# A minibinder for a Bacillota cupin type-2 domain-containing protein

Target sequence: MIKTMKGLRTIYYIPSMPPYYYMPMPFPQGQPMQWGSPNIDWRPGEMMPIPLRDYGANPFVVNMRAASRQNNNYRIAWWTGKHLQVTLMSINVGDDIGLEIHPDTDQFLYIEEGQGLVQMGPSKDNLNFVRNATVNSAIVVPAGTWHNVTNTGPTPLKLYTIYAPPHHPFGTVHATKAVAEEEEKGYGQ

Starting binder: DDESDEEREKRVEKALKILDRAAKKYGLDTAEQRFKQLRELVKAFVGQGGHLSEAMIDLLAKKRAQ

Co-folded model of the target and the binder:
């Protein structure tokens, strides 16, 4: 039985005892060998690429700056547990997260690269808290607070977020802002 | 610190004129809520001493109009 792991909440077991050998290469192997397969651009002292997926509620240690900088998804769930959820975000130049409110979730955001302009307030018509956030800025949004973050810098804004308690489904991937908007509006009504 | 209220108001006024032209260019001025929110953002940030280039103000208006 092989347990697929990293905190996946979907339960499937692969029985380990009949050895179902999946050949890793079901396709013909006639392709020419390629020089420098995954290691071609790797150099000593550089962080190896981190697979971007939801690592679930497992013990986990990672360089968040490296993870945030390699992420090009608008949002990807990075670690989802019972009490908190971490996501990575990348916001295109001039884009924003969009004005929103989380009635029951505190949110923490941390800027790893770039700069953003933060708005918060008691209503969508009164965003009276406005601050610039740059590398190493922390942004804390109490539950029930209207907020937005706009990328006012010349490069993609790389950040990570923590929701307490979790806000997005386990394993969420929003490749673009448009995908995120559709998901919030579609079947989540 | 040494900036007078009048100097600050002129800086803010300049940024808002740039925004108002960009908003009209992209049709953001007809999206009352989004235009108001962006205008208040620019006013507050620049009034606190923040800097937004003309190119960035134009891009913000374009993005909000979409």
């Amino acid at each position: 039985m092989i347990k697929t792991m990293k905190g996946l909440r979907t339960i499937y077991y692969i029985p380990s005892m009949p050895p179902y050998y999946y050949m890793p290469m079901p396709f013909p192997q006639g392709q020419p060998m390629q020089w420098g397969s995954p290691n071609i651009d790797w150099r000593p002292g550089e962080m190896m690429p981190i697979p971007l997926r939801d690592y679930g509620a497992n013990p986990f240690v990672v360089n968040m700056r490296a993870a945030s900088r390699q992420n090009n998804n608008y949002r990807i769930a990075w670690w989802t547990g019972k009490h908190l959820q971490v996501t990575l975000m990348s916001i295109n130049v001039g884009d924003d997260i969009g004005l929103e409110i989380h009635p029951d979730t505190d949110q923490f955001l941390y800027i790893e690269e770039g700069q953003g302009l933060v708005q918060m307030g008691p209503s969508k018509d009164n965003l009276n808290f406005v601050r610039n956030a740059t590398v190493n800025s922390a942004i804390v949004v109490p539950a029930g607070t209207w907020h937005n973050v706009t990328n006012t810098g010349p490069t993609p804004l790389k950040l990570y977020t923590i929701y307490a308690p979790p806000h997005h489904p386990f394993g969420t991937v929003h490749a673009t802002k448009a995908v995120a908007e559709e998901e919030e509006k579609g079947y989540g009504q | 610190d040494d900036e007078s209220d009048e100097e600050r108001e002129k800086r803010v006024e300049k940024a808002l004129k740039i925004l108002d032209r960009a908003a009209k260019k992209y049709g953001l001025d007809t999206a009352e809520q989004r235009f108001k929110q962006l205008r208040e953002l620019v006013k507050a940030f620049v009034g606190q001493g923040g800097h937004l280039s003309e190119a960035m103000i134009d891009l913000l208006a374009k993005k909000r109009a979409q």

Nothing here was tested experimentally: all structures and effects on binding are model predictions.

## Helix 3 and the target's loops

The first variant, M56→R, replaces a binder methionine that rests against target T152. Its predicted interface is worse than that of the parent sequence, the best design so far. No reliable pose emerges, so the cause is uncertain.

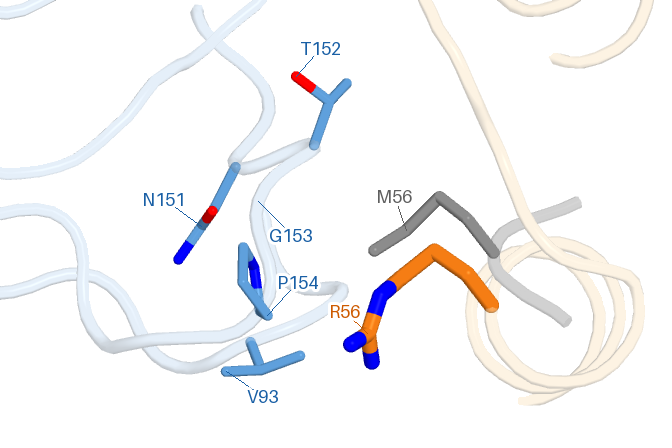
M56→R near target T152, G153 and P154, with the old side chain gray, the new one orange and target residues blue. Dashes in these pictures mark polar contacts in a single prediction; the discussion ignores those that don't recur across predictions.

Next come L60→V and R64→K. Binder L60 touches target G94, while R64 forms a salt bridge with target D96 and a hydrogen bond to target T150. Binding is expected to decrease sharply. The model cannot place this variant confidently; either shorter side chain might fall short of its partners.

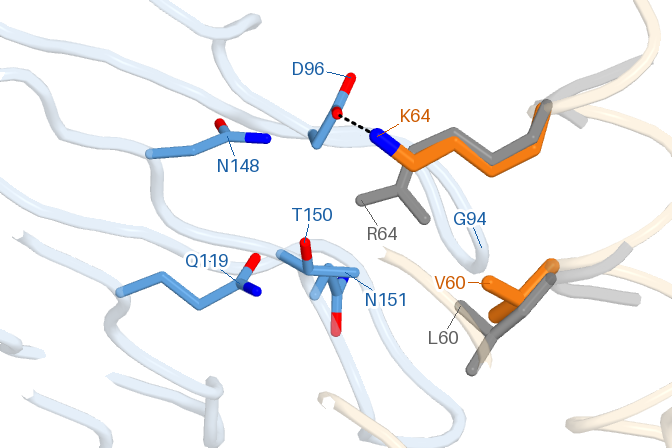
L60→V and R64→K near target G94, D96 and T150.

## Helices 2 and 3 across the strands and loops

Consider E40→Q and F45→T. Binder E40 has no stable contact, and F45 lies against target L117. Predicted affinity is raised, and this variant becomes the parent sequence. Q40 also lacks a stable contact, but T45 meets target T152 and makes a backbone hydrogen bond with target N132. Removing a bulky ring may let helix 2 settle differently, though neither mutation is tested alone.

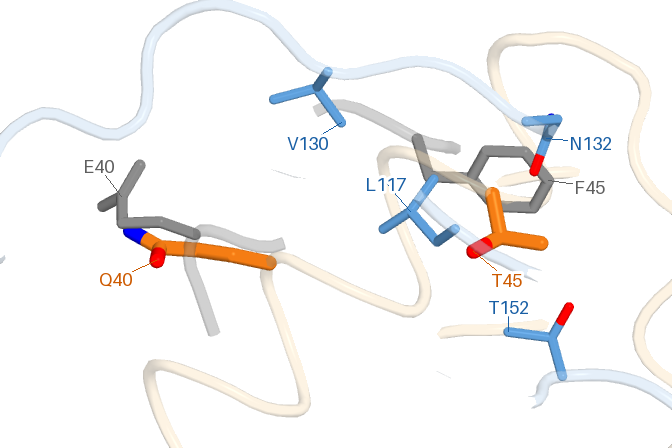
E40→Q and F45→T near target L117, V130, N132 and T152.

T45→I and K63→Q alter that threonine and a binder lysine that touches target G94 and pairs with target D95. The variant is predicted to be far less able to bind. It has no dependable pose. Glutamine cannot form the salt bridge, but isoleucine may contribute too.

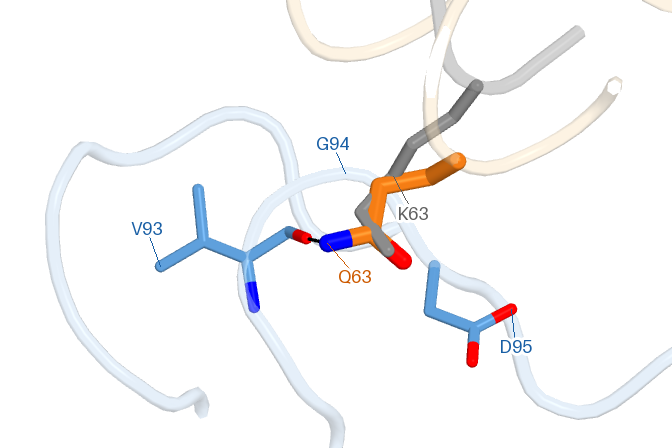
K63→Q near target V93, G94 and D95.

K63→G changes the same lysine alone. The model classes it as strongly affinity-lowering, again without a trustworthy pose. Glycine removes both charge and packing, and it tends to destabilize helices, so several causes are plausible.

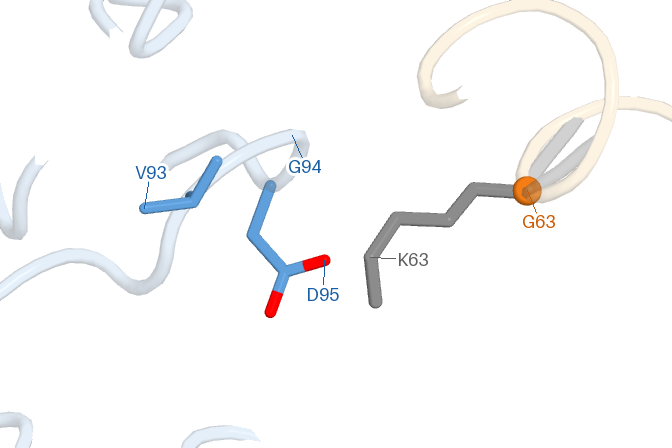
K63→G near target G94 and D95, with the variant overlaid on the earlier design's pose.

L41→V and M56→R replace binder residues touching target L117 and T150, and target V93, T152 and G153, respectively. With both, predicted affinity rises greatly, and the pair enters the parent sequence. V41 keeps the leucine's partners and adds target Q119, while R56 lies against target G153 and P154. Binder Q33 and Q37 gain hydrogen bonds to target D125 and Q119, although others are lost, including T45's. The smaller valine may reseat helix 2. Since M56→R alone fared worse in the starting design, its effect probably depends on its surroundings.

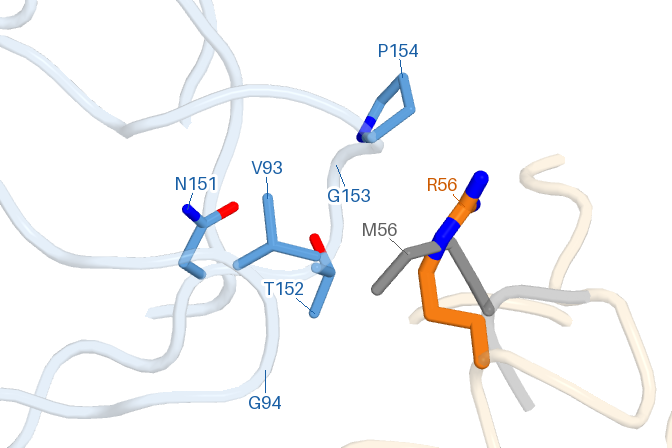
M56→R near target T152, G153 and P154.

K63→R and R64→K exchange the binder's basic residues, which pair with target D95 and D96. The predicted interface is far worse than the parent's. R63 touches target G94 but loses the salt bridge. K64 keeps its bridge but loses the packing on D96 and the hydrogen bond to target T150. Side-chain geometry seems to matter as well as charge.

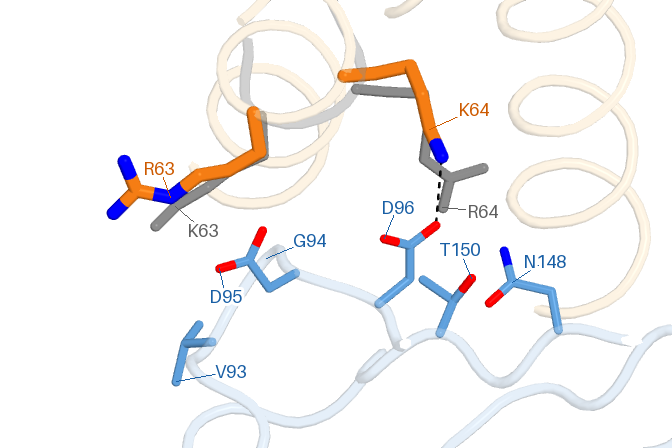
K63→R and R64→K near target D95, D96 and T150.

T45→E and R56→Y change the binder's contacts with target T152, G153 and P154. Binding is expected to fall steeply. No convincing pose is found; a new negative charge or a rigid ring could each fit poorly here.

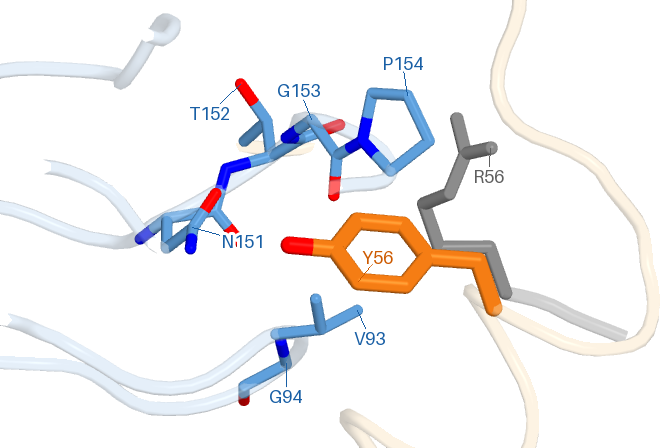
R56→Y near target G153 and P154, with the variant overlaid on the earlier design's pose.

## Helix 1

Consider K14→E, which reverses the charge of a binder residue with no stable target contact. Predicted affinity is raised, and the mutation is carried forward. E14 has no stable contact either, so the contacts do not explain the gain.

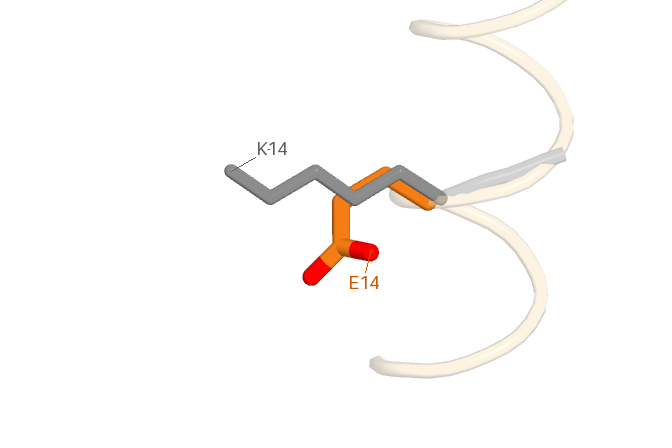
K14→E, with no target residue near enough to draw.

## Around target T152 and G94

T45→V and L52→V alter two binder residues that touch target T152. This variant is predicted to be less able to bind. V45 keeps that contact and adds target L117, but V52, in the binder's loop, loses its hold. That loss may outweigh the added packing.

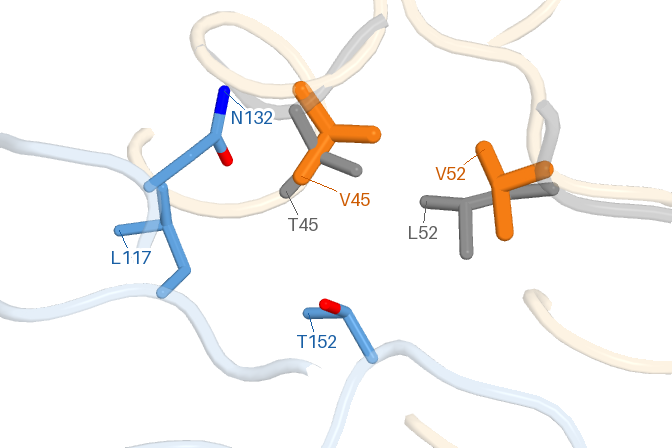
T45→V and L52→V near target L117, N132 and T152.

L52→Q makes the same leucine polar. It is computed to be strongly affinity-lowering. Q52 hydrogen-bonds to the backbone of target T152, but binder A44 and T45 lose their packing on target L117 and T152. A hydrogen bond appears to be a poor substitute for leucine's nonpolar contact.

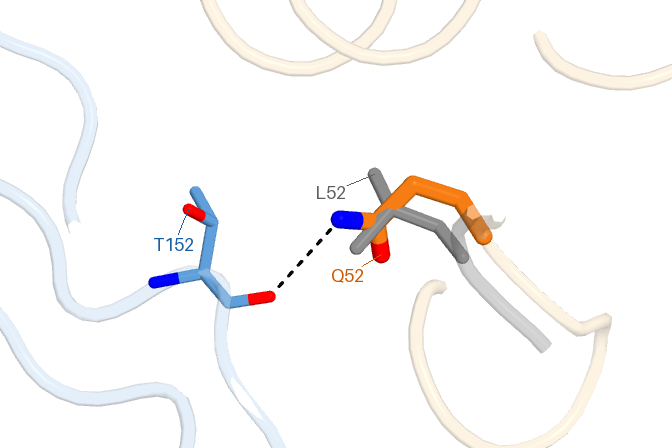
L52→Q beside target T152.

L59→K and L60→F replace two binder leucines that both touch target G94, with L59 also reaching target V93. With these mutations, predicted affinity drops greatly. K59 retains only V93, while F60 touches G94 and target T152. Binder Q37 and V41 lose contacts with target Q119, suggesting that added bulk or charge on helix 3 disturbs helix 2.

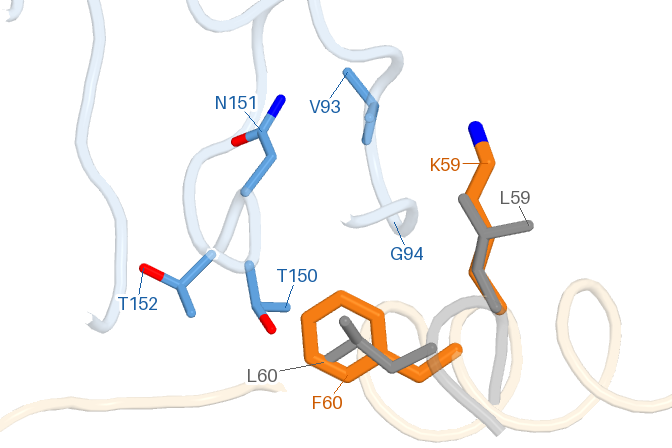
L59→K and L60→F near target V93, G94 and T152.

Next are Q40→M and R56→Q. In the current parent, binder Q40 hydrogen-bonds to target Q119 and the L127 backbone and touches V130, while R56 rests on target G153 and P154. The predicted interface is far worse. M40 makes no stable contact, Q56 instead bonds to the target T152 backbone, and binder Q33 loses target K124 and D125. Methionine cannot reproduce glutamine's hydrogen bonds, though either mutation could be responsible.

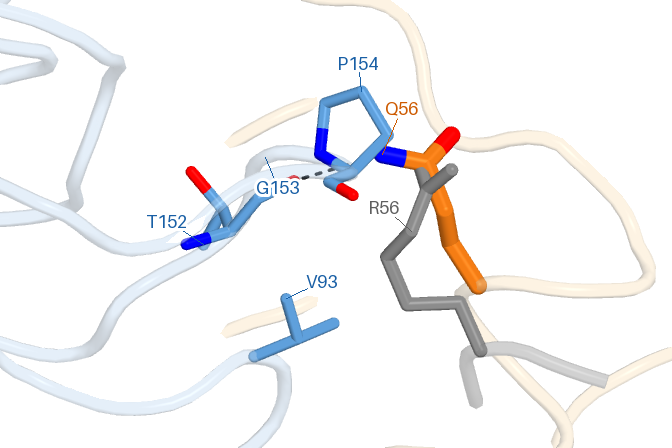
R56→Q near target T152, G153 and P154.

L52→G removes the binder side chain lying against target T152. Binding is expected to decrease markedly. G52 has no stable contact, the pose shifts, and binder Q33, V41 and R56 each lose a contact. As with valine and glutamine, the result suggests that leucine's nonpolar bulk helps position the binder.

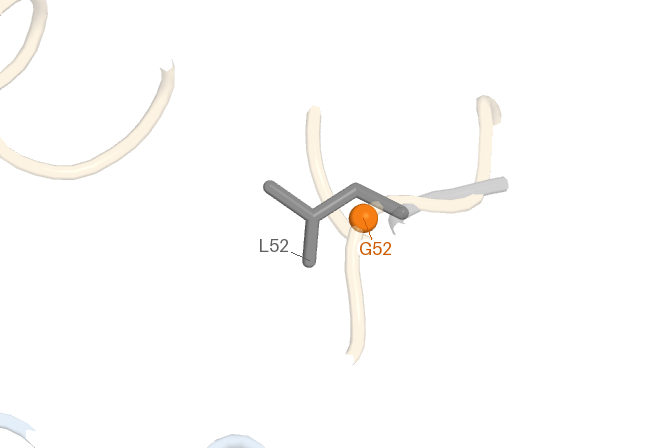
L52→G, with the old binder overlaid on the new pose and no target residue near enough to draw.

Consider R56→K, which changes the binder arginine on target G153 and P154 but preserves its charge. Predicted affinity is lowered. K56 touches target V93 and bonds to the G153 backbone, while binder T45 and L52 both lose target T152. In this parent, arginine's broad, flat end may support packing that lysine cannot.

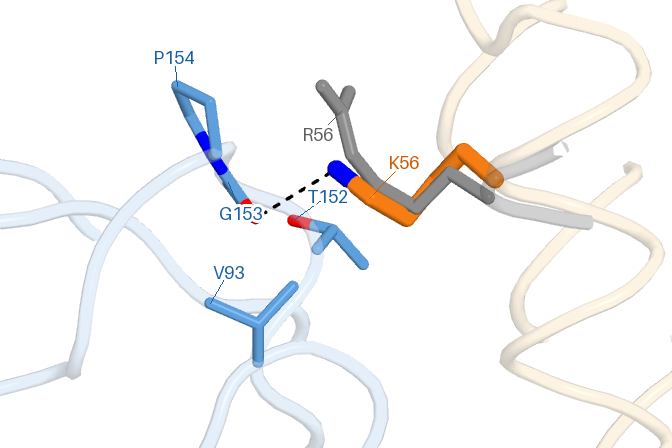
R56→K near target V93, T152, G153 and P154.

## Target L117 and D96

A44→L enlarges a binder residue touching target L117, and R64→F replaces the binder's link to target D96 and T150. The variant is predicted to be much less able to bind. L44 adds target V130, F64 touches only target G94, and the pose shifts, costing binder Q33 its contacts. Crowding at 44, the missing salt bridge, or both may be the cause.

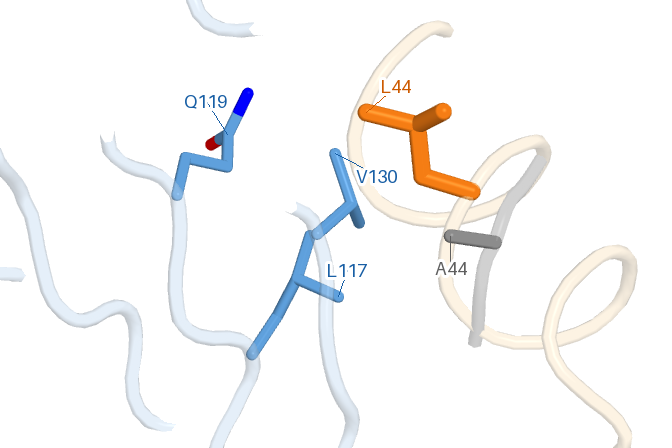
A44→L near target L117, Q119 and V130.

## What the predictions favor

The best design carries K14→E, E40→Q, L41→V, F45→T and M56→R. It has a confidently modelled interface and is predicted to bind far better than the starting design.

Best binder: DDESDEEREKRVEEALKILDRAAKKYGLDTAEQRFKQLRQVVKATVGQGGHLSEARIDLLAKKRAQ

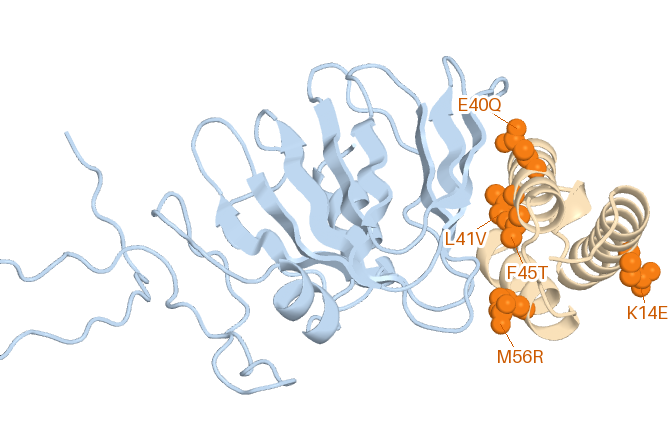
The whole complex, with the target pale blue, the binder pale orange and side chains that differ from the start as orange spheres.

On binder helix 2, the predictions favor compact V41, A44 and T45 against target L117, T150 and T152, although these choices were never varied singly. Around them, binder glutamines 33, 37, 40 and 48 supply hydrogen bonds to target K124, D125, Q119, L127 and N132. Glutamate is preferred to lysine at binder position 14, for reasons the contacts do not reveal.

The binder's loop and helix 3 do best with leucine at 52 against target T152, leucines at 59 and 60 over target G94, and, given the revised helix 2, arginine at 56 along target G153 and P154. Binder K63 and R64 supply salt bridges to target D95 and D96.

The predictions argue against shrinking L52 or making it polar, removing the charges at 63 and 64, or assuming that lysine and arginine are interchangeable. Aromatic rings at 56, 60 and 64 also deserve caution, though each was tried only alongside another mutation.